The binder covered a surface built from helices and a neighbouring stretch of strands and loops on the putative transcriptional regulator MerR from Planctomycetota. Several arginines lay across this site, among tyrosines, threonines and small hydrophobic patches.

Target sequence: MTPPTDDLTLDELCQDATRLLQKHGLLDAQTDGRVSDAPDARTVRYYTTMGLVDRPRIVDREARYGWRQVLQVLTIKALQHQGRPLLQIQKLLYGRSEAELESVLRGVTERPQQRRPAVKTVTVREVVLEPGLRLLVEDGFAASDADSLVARFRAAVAALSASNGGSPS

Starting binder, a 70-residue minibinder: MKKYYVYGYFPDRGGKENVEEIEAENEDEAIEKFIELYKEKIKEAKEIYLTIYDEDNENASFYKDIEIER

The two are predicted to dock like this:
Amino acid sequence: MTPPTDDLTLDELCQDATRLLQKHGLLDAQTDGRVSDAPDARTVRYYTTMGLVDRPRIVDREARYGWRQVLQVLTIKALQHQGRPLLQIQKLLYGRSEAELESVLRGVTERPQQRRPAVKTVTVREVVLEPGLRLLVEDGFAASDADSLVARFRAAVAALSASNGGSPS
Amino acid sequence: MKKYYVYGYFPDRGGKENVEEIEAENEDEAIEKFIELYKEKIKEAKEIYLTIYDEDNENASFYKDIEIER
């Protein structure tokens, strides 16, 4: 007989979510051998403060988590594994039912989309404009509208100079 | 007076969270009242992490991590 999913502590929630994410190949090992993407207690607490994970039930002055919170954590991590930023995930999951969460999760775990975007790298040149000011430019950069670029650069410099203590000494 | 829900997470005490509904003037007072209520458990713990919600702001939160000296 398995324990009911509606009777989890925070640690048990993290353990169950980690197990399920590992089972579905949604946690990548890091080069040091640790699973850095695993949901830990601090991450889940953060999700609850953002409203991404429902606050637990209160039973006899203790917090208890259930299957809905497990699904929420799984879905967040599955969407993060697809490369979605947390803000976008928040918008996607707001107001969704358990059935909708299960549908999203099924779509991620059962589709043959193991290809993640290749790691993008860029080579940049660093141009020192003056002491304390540097410009990072990607290789191959060519301005499509030089006048617009100069205007934006001038505005940025003015904003930096106008901020607290921006006068040259 | 405001009503706060304070969650105290004790990782070295079974990974459980205690929850109290506390009336206080502000978050700091709510925290102090929680600490007094759980002072015996806190004496035995190495760490406690608090998450605080006020009653009227379900998505806004304030949380504070407290290291306990032994």

Binder strand 2 paired with the target's backbone at R61 and A63, while strands 3 and 4 faced the helix carrying target R42, R45 and T49. All structures and outcomes here were predicted by models, and none was tested by experiment. Each round mutated the template, meaning the best design so far.

## Round 1: Y63M

Y63M was expected to make a stronger binder and entered the template. On strand 4, the tyrosine had rested against target T49, whereas methionine lay against target R42, R45 and Y46. Its flexible, nonpolar chain probably suited the hydrocarbon stems of the arginines. Binder Y53 lost its packing on target T49, but Y5 reached target I58 and E55 formed a salt bridge with target R55.

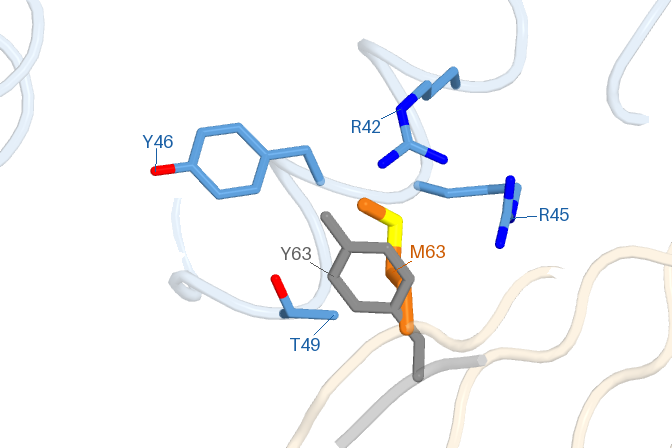
Y63M beside target R42, R45, Y46 and T49, with the old side chain gray, the new one orange and target residues blue. Only one of the repeated predictions is pictured each time, with dashes for its possible hydrogen bonds; the text goes by what most predictions agree on, which may be fewer bonds.

## Round 2: Y53D and M63F

With Y53D and M63F, a weaker binder was expected, so the template stood. On strand 3, aspartate exchanged the tyrosine's hydrogen bond to target T48 and packing on R55 for a salt bridge with R55. Phenylalanine kept target R45 and Y46 but missed R42, and binder Y7 and E17 also lost packing. Either mutation could have been responsible.

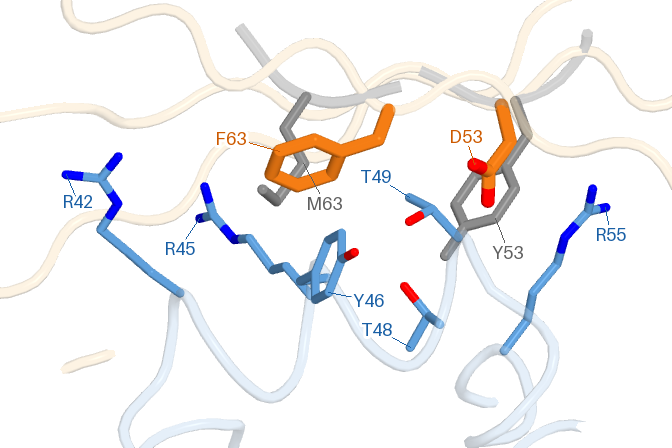
M63F and Y53D with target R42, R45, Y46, T48, T49 and R55.

## Round 3: D65E

D65E was set aside as an expected weaker binder. The strand 4 aspartate had formed salt bridges with target R42 and R45, but glutamate found no lasting partner, and binder M63 slipped off R42. The charge was unchanged, so the extra methylene probably misplaced the carboxylate.

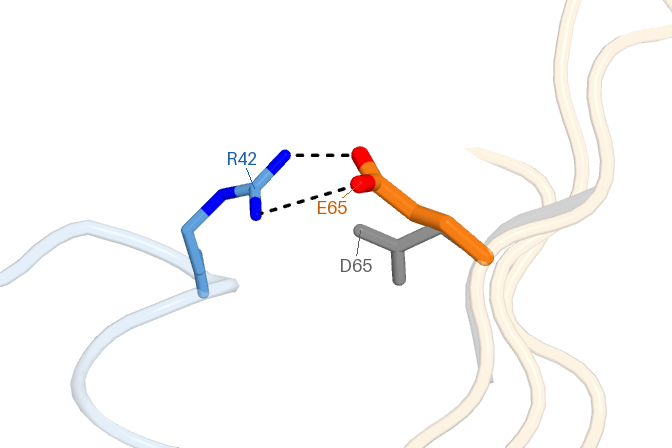
D65E near target R42, with the old binder laid onto the new pose.

## Round 4: N59G and S61A

Together, N59G and S61A gave an expected stronger binder, which became the template. Both sat on strand 4, where position 59 made no persistent target contact before or after. Serine had only grazed target T49; alanine packed against it, and binder M63 joined in, although D65 lost its bridge to target R45. A small nonpolar group plausibly suited the threonine's methyl, but neither mutation was tried alone.

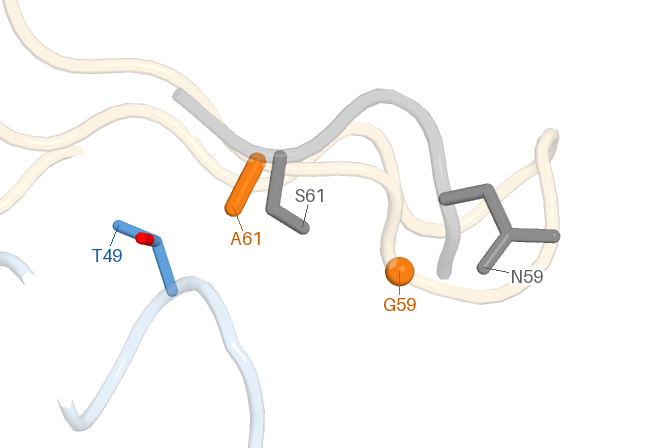
S61A and N59G, shown with target T49.

## Round 5: Y53F

Y53F left the expected binding about the same and was not kept. Removing the hydroxyl cost the hydrogen bond to target T48, but the ring now lay against target T48 and T49 as well as R55. Added packing may have offset the missing bond.

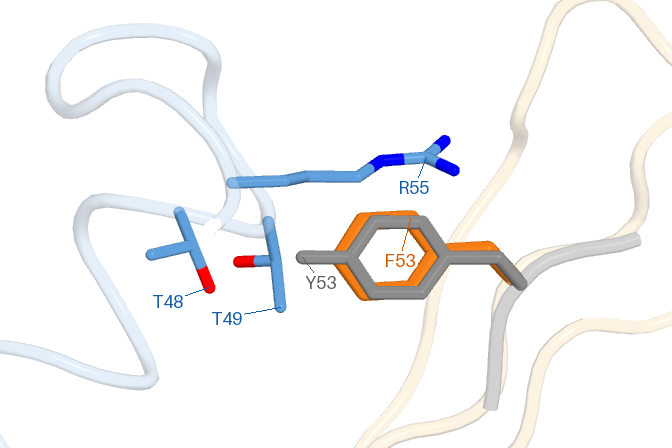
Y53F among target T48, T49 and R55.

## Round 6: Y5M, Y49D and A60S

The design carrying Y5M, Y49D and A60S was expected to be a stronger binder, and all three were carried forward. On strand 3, aspartate replaced packing against target R45 with a salt bridge. Binder D65 recovered its own bridge to R45, while Y53 gained packing on target T49 and a hydrogen bond to the T48 backbone.

On strand 1, M5 only brushed target R55 and I58, where tyrosine had packed on I58. Position 60 on strand 4 remained without a stable contact. Charge pairing around target R45 offered the simplest explanation, though Y49D was not isolated.

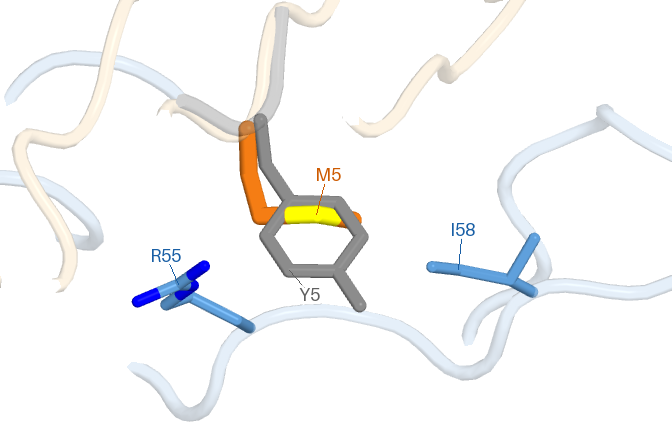
Y5M next to target R55 and I58.

## Round 7: V19A, Y53E and E55A

A weaker binder was expected from V19A, Y53E and E55A, which were dropped. On strand 2, alanine preserved the backbone bond to target R61 and packing on I58 but no longer reached A63. The salt bridge to target R55 passed from binder loop position 55 to E53, while the tyrosine's contacts with target T48 and T49 disappeared. Binder E17 also lost packing. Relocating a charge apparently did not repay these losses.

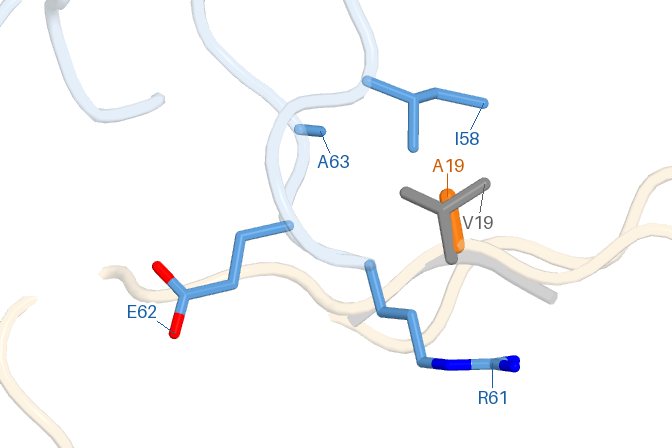
V19A with target I58, R61, E62 and A63.

## Round 8: T51L

T51L was expected to weaken the binder and was not adopted. The strand 3 threonine had hydrogen-bonded to target R45, whereas leucine packed against R45 and T49. The arginine lost its bonds to binder D49 and the L50 backbone, finding E17 and the Y7 backbone instead. A small polar side chain seemed better at holding this arginine in place.

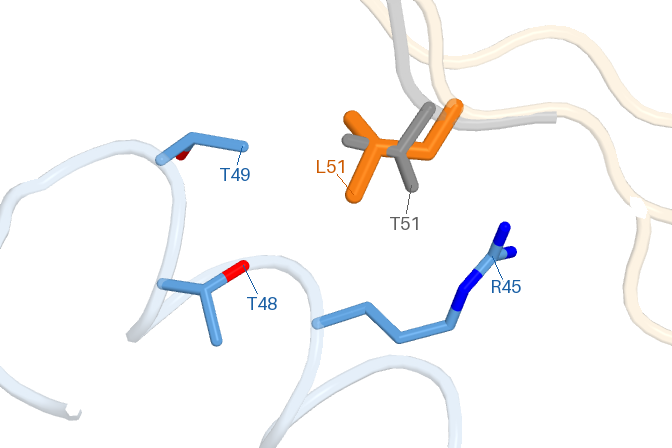
T51L against target R45, T48 and T49.

## Round 9: Y9D

For Y9D, the expectation was a weaker binder, and tyrosine stayed. On strand 1, its ring had covered target L10, D11, A41 and R45, and it had hydrogen-bonded to D11. Aspartate made only glancing contact. It was probably too short to cover the patch, and its charge may have been unwelcome near target D11.

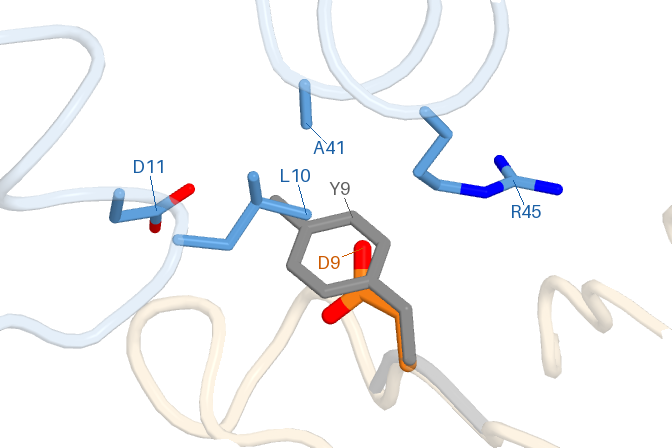
Y9D facing target L10, D11, A41 and R45.

## Round 10: Y7E, G15N and V19Y

Combining Y7E, G15N and V19Y produced an expected much weaker binder, leaving the template unchanged. Strand 1 gave up the packing of Y7 on target P56 and A63, a nonpolar patch poorly suited to glutamate. On strand 2, N15 hydrogen-bonded to target D11 and Y19 extended to P56, but binder E17 lost its backbone pairing with target A63. The new side-chain contacts may have come at the cost of strand alignment.

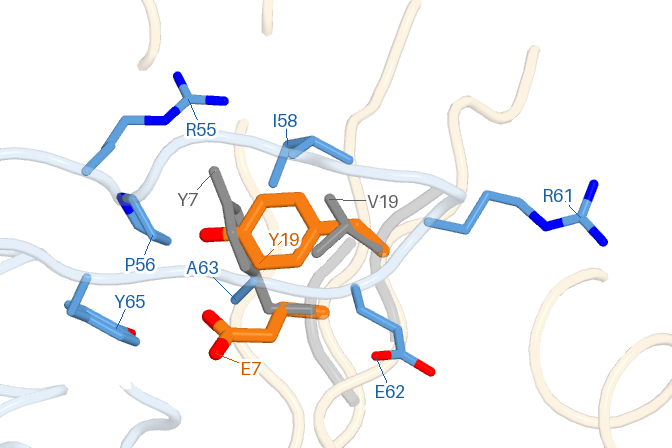
V19Y and Y7E with target R55, P56, I58, R61, E62, A63 and Y65.

## Round 11: G15F and L50Q

G15F with L50Q was expected to be a far weaker binder and was discarded. The strand 2 glycine had sat lightly against target T9, L10 and D11, and the backbone of L50 on strand 3 had bonded to target R45. The variant could not be placed reliably, so its contacts offered no explanation. Crowding at position 15 or a disturbed binder fold were both possible.

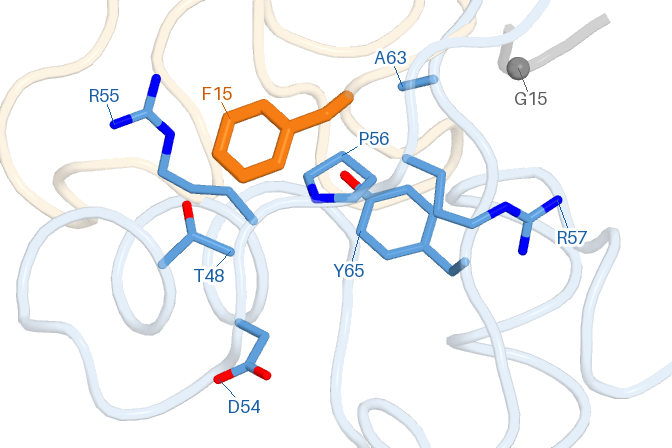
G15F, with the variant laid onto the earlier design's pose, shown with target T48, residues D54 to R57, A63 and Y65.

## Round 12: N18W, D49Q and A61M

N18W, D49Q and A61M led to an expected much weaker binder, and none was retained. On strand 2, tryptophan traded a hydrogen bond to the target R61 backbone for packing on E62. Glutamine reduced the salt bridge with target R45 to a neutral hydrogen bond. Methionine still touched target T49, but binder Y53 lost its bond to the T48 backbone. Both the lost polar interactions and the added bulk could have mattered.

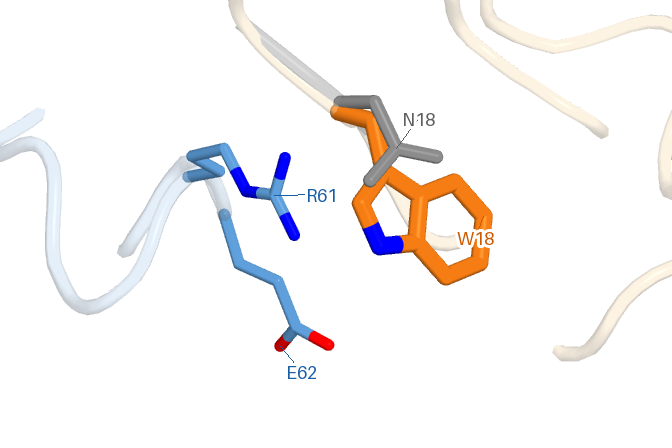
N18W beside target R61 and E62.

## Round 13: G15K, V19W and E55Y

A far weaker binder was expected after G15K, V19W and E55Y, so the template remained. No trustworthy arrangement of the complex emerged, leaving the cause uncertain. The mutations enlarged a glycine near target D11, put a bulky ring where valine had fitted against target I58 and A63, and removed the acid paired with target R55.

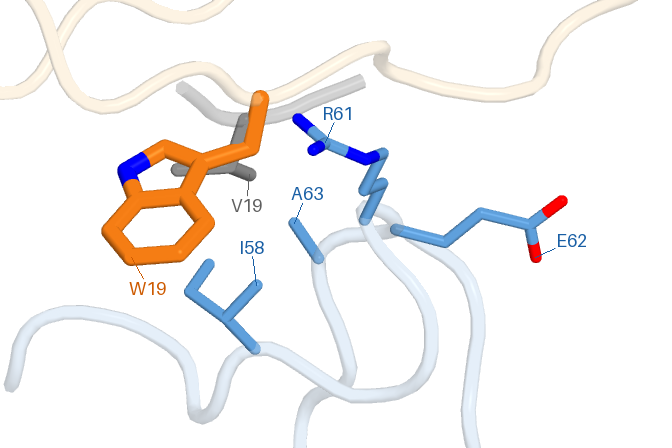
V19W with target I58, R61, E62 and A63.

## Round 14: E20D, L50I and A61Q

The E20D, L50I and A61Q variant was passed over as an expected much weaker binder. On strand 2, D20 kept the salt bridge to target R61, and I50 kept the backbone bond to target R45. Glutamine added a hydrogen bond to the target T49 backbone, while binder Y53 lost its bond to the T48 backbone. These modest changes did not explain so large a decline.

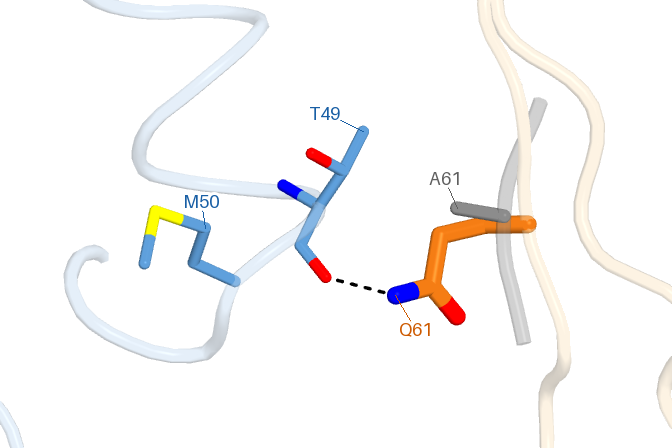
A61Q near target T49 and M50.

## Round 15: L50I and Y53H

With L50I and Y53H, the binder was expected to be neither stronger nor weaker, and the template was kept. Isoleucine preserved the backbone bond to target R45. Histidine gave up target T48 and T49 but packed against R55 and hydrogen-bonded to it, suggesting that a different ring could serve here. This tolerance also made L50I a less likely cause of the previous round's decline.

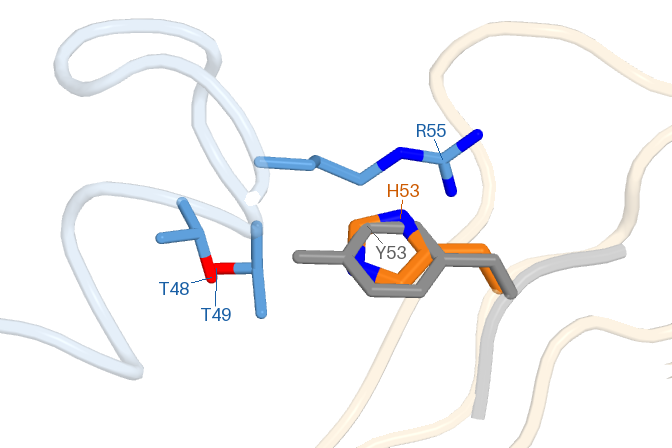
Y53H alongside target T48, T49 and R55.

## Round 16: Y7N and E17D

Y7N and E17D were expected to yield a much weaker binder and were left behind. Asparagine only skimmed the target P56 and A63 patch that tyrosine had covered. On strand 2, aspartate kept the backbone pairing with target A63 and the hydrogen bond to Y65, but lost packing on L10 and Y65. Shortening both side chains probably left this region underfilled.

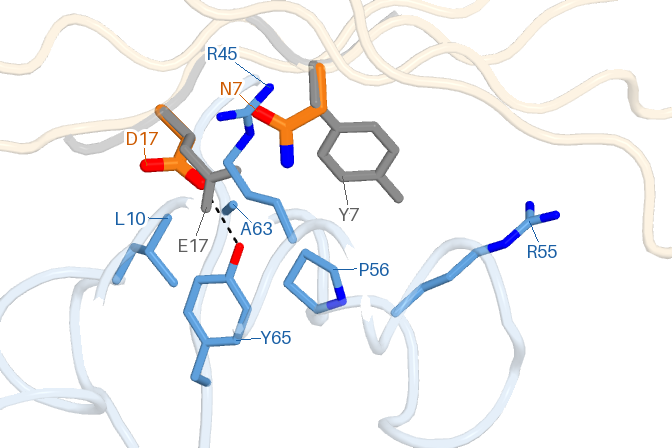
E17D and Y7N with target L10, R45, R55, P56, A63 and Y65.

## Round 17: Y7W, E17D and A61G

From Y7W, E17D and A61G came an expected far weaker binder, which did not replace the template. Tryptophan lay against target L10, R45 and Y65 instead of P56 and A63. D17 again lost packing on target L10 and Y65, and glycine scarcely reached target T49. A larger ring did not rescue this combination, perhaps because it occupied a different patch.

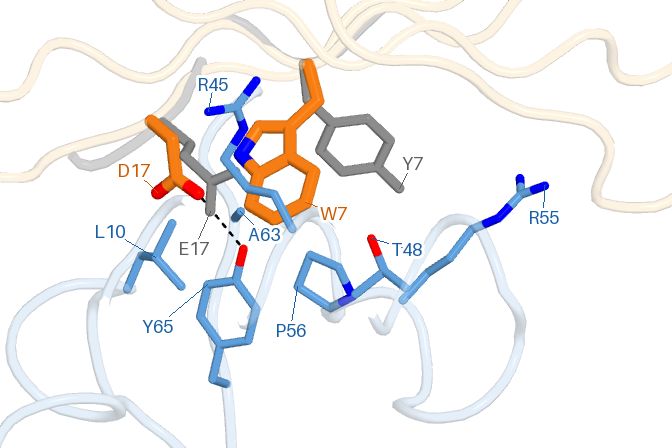
E17D and Y7W amid target L10, R45, T48, R55, P56, A63 and Y65.

## Round 18: Y7Q, D49I and A61L

Y7Q, D49I and A61L gave an expected much weaker binder and were not taken forward. Its position on the target was too uncertain for contacts to be read. The mutations removed the ring over target P56, removed an acid beside target R45 and added bulk at target T49, any of which might have contributed.

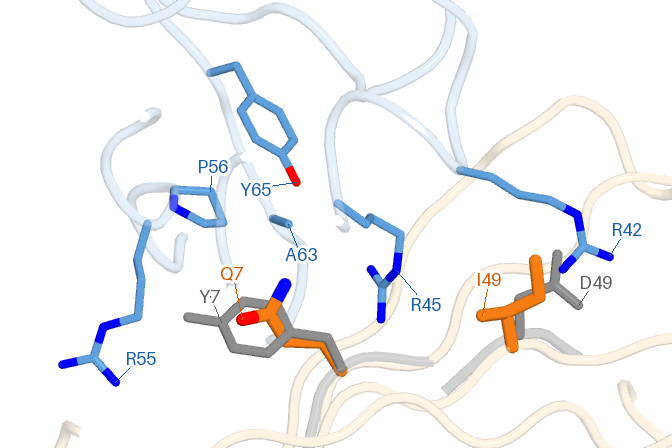
Y7Q and D49I with target R42, R45, R55, P56, A63 and Y65.

## What the target asked of a binder

The best design was the template from round 6, carrying Y5M, Y49D, N59G, A60S, S61A and Y63M. It had a confidently modelled interface and was expected to be a much stronger binder than the start.

Final binder: MKKYMVYGYFPDRGGKENVEEIEAENEDEAIEKFIELYKEKIKEAKEIDLTIYDEDNEGSAFMKDIEIER

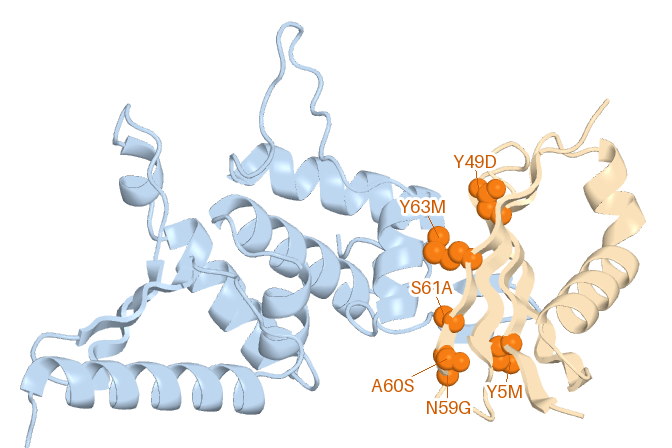
The final complex, with the target pale blue, the binder pale orange and side chains that differ from the start as orange spheres.

Around target R42 and R45, the predictions favored short acids at binder positions 49 and 65, a small polar threonine at 51 and a flexible methionine at 63. They favored tyrosine at binder position 9, over target L10 and D11, and a ring at 53, beside target R55, with Y7 covering target P56 and A63. Binder E17 and V19 supplied strand pairing and packing, E20 and E55 met target R61 and R55, and A61 fitted against target T49.

The clearest things to avoid, each predicted to weaken binding on its own, were glutamate at binder position 65, leucine at 51 and aspartate at 9. Replacing binder Y7, shortening E17, putting an acid at 53 or enlarging positions 15, 19 or 61 also fared poorly, but only in combinations, so those cautions were less certain.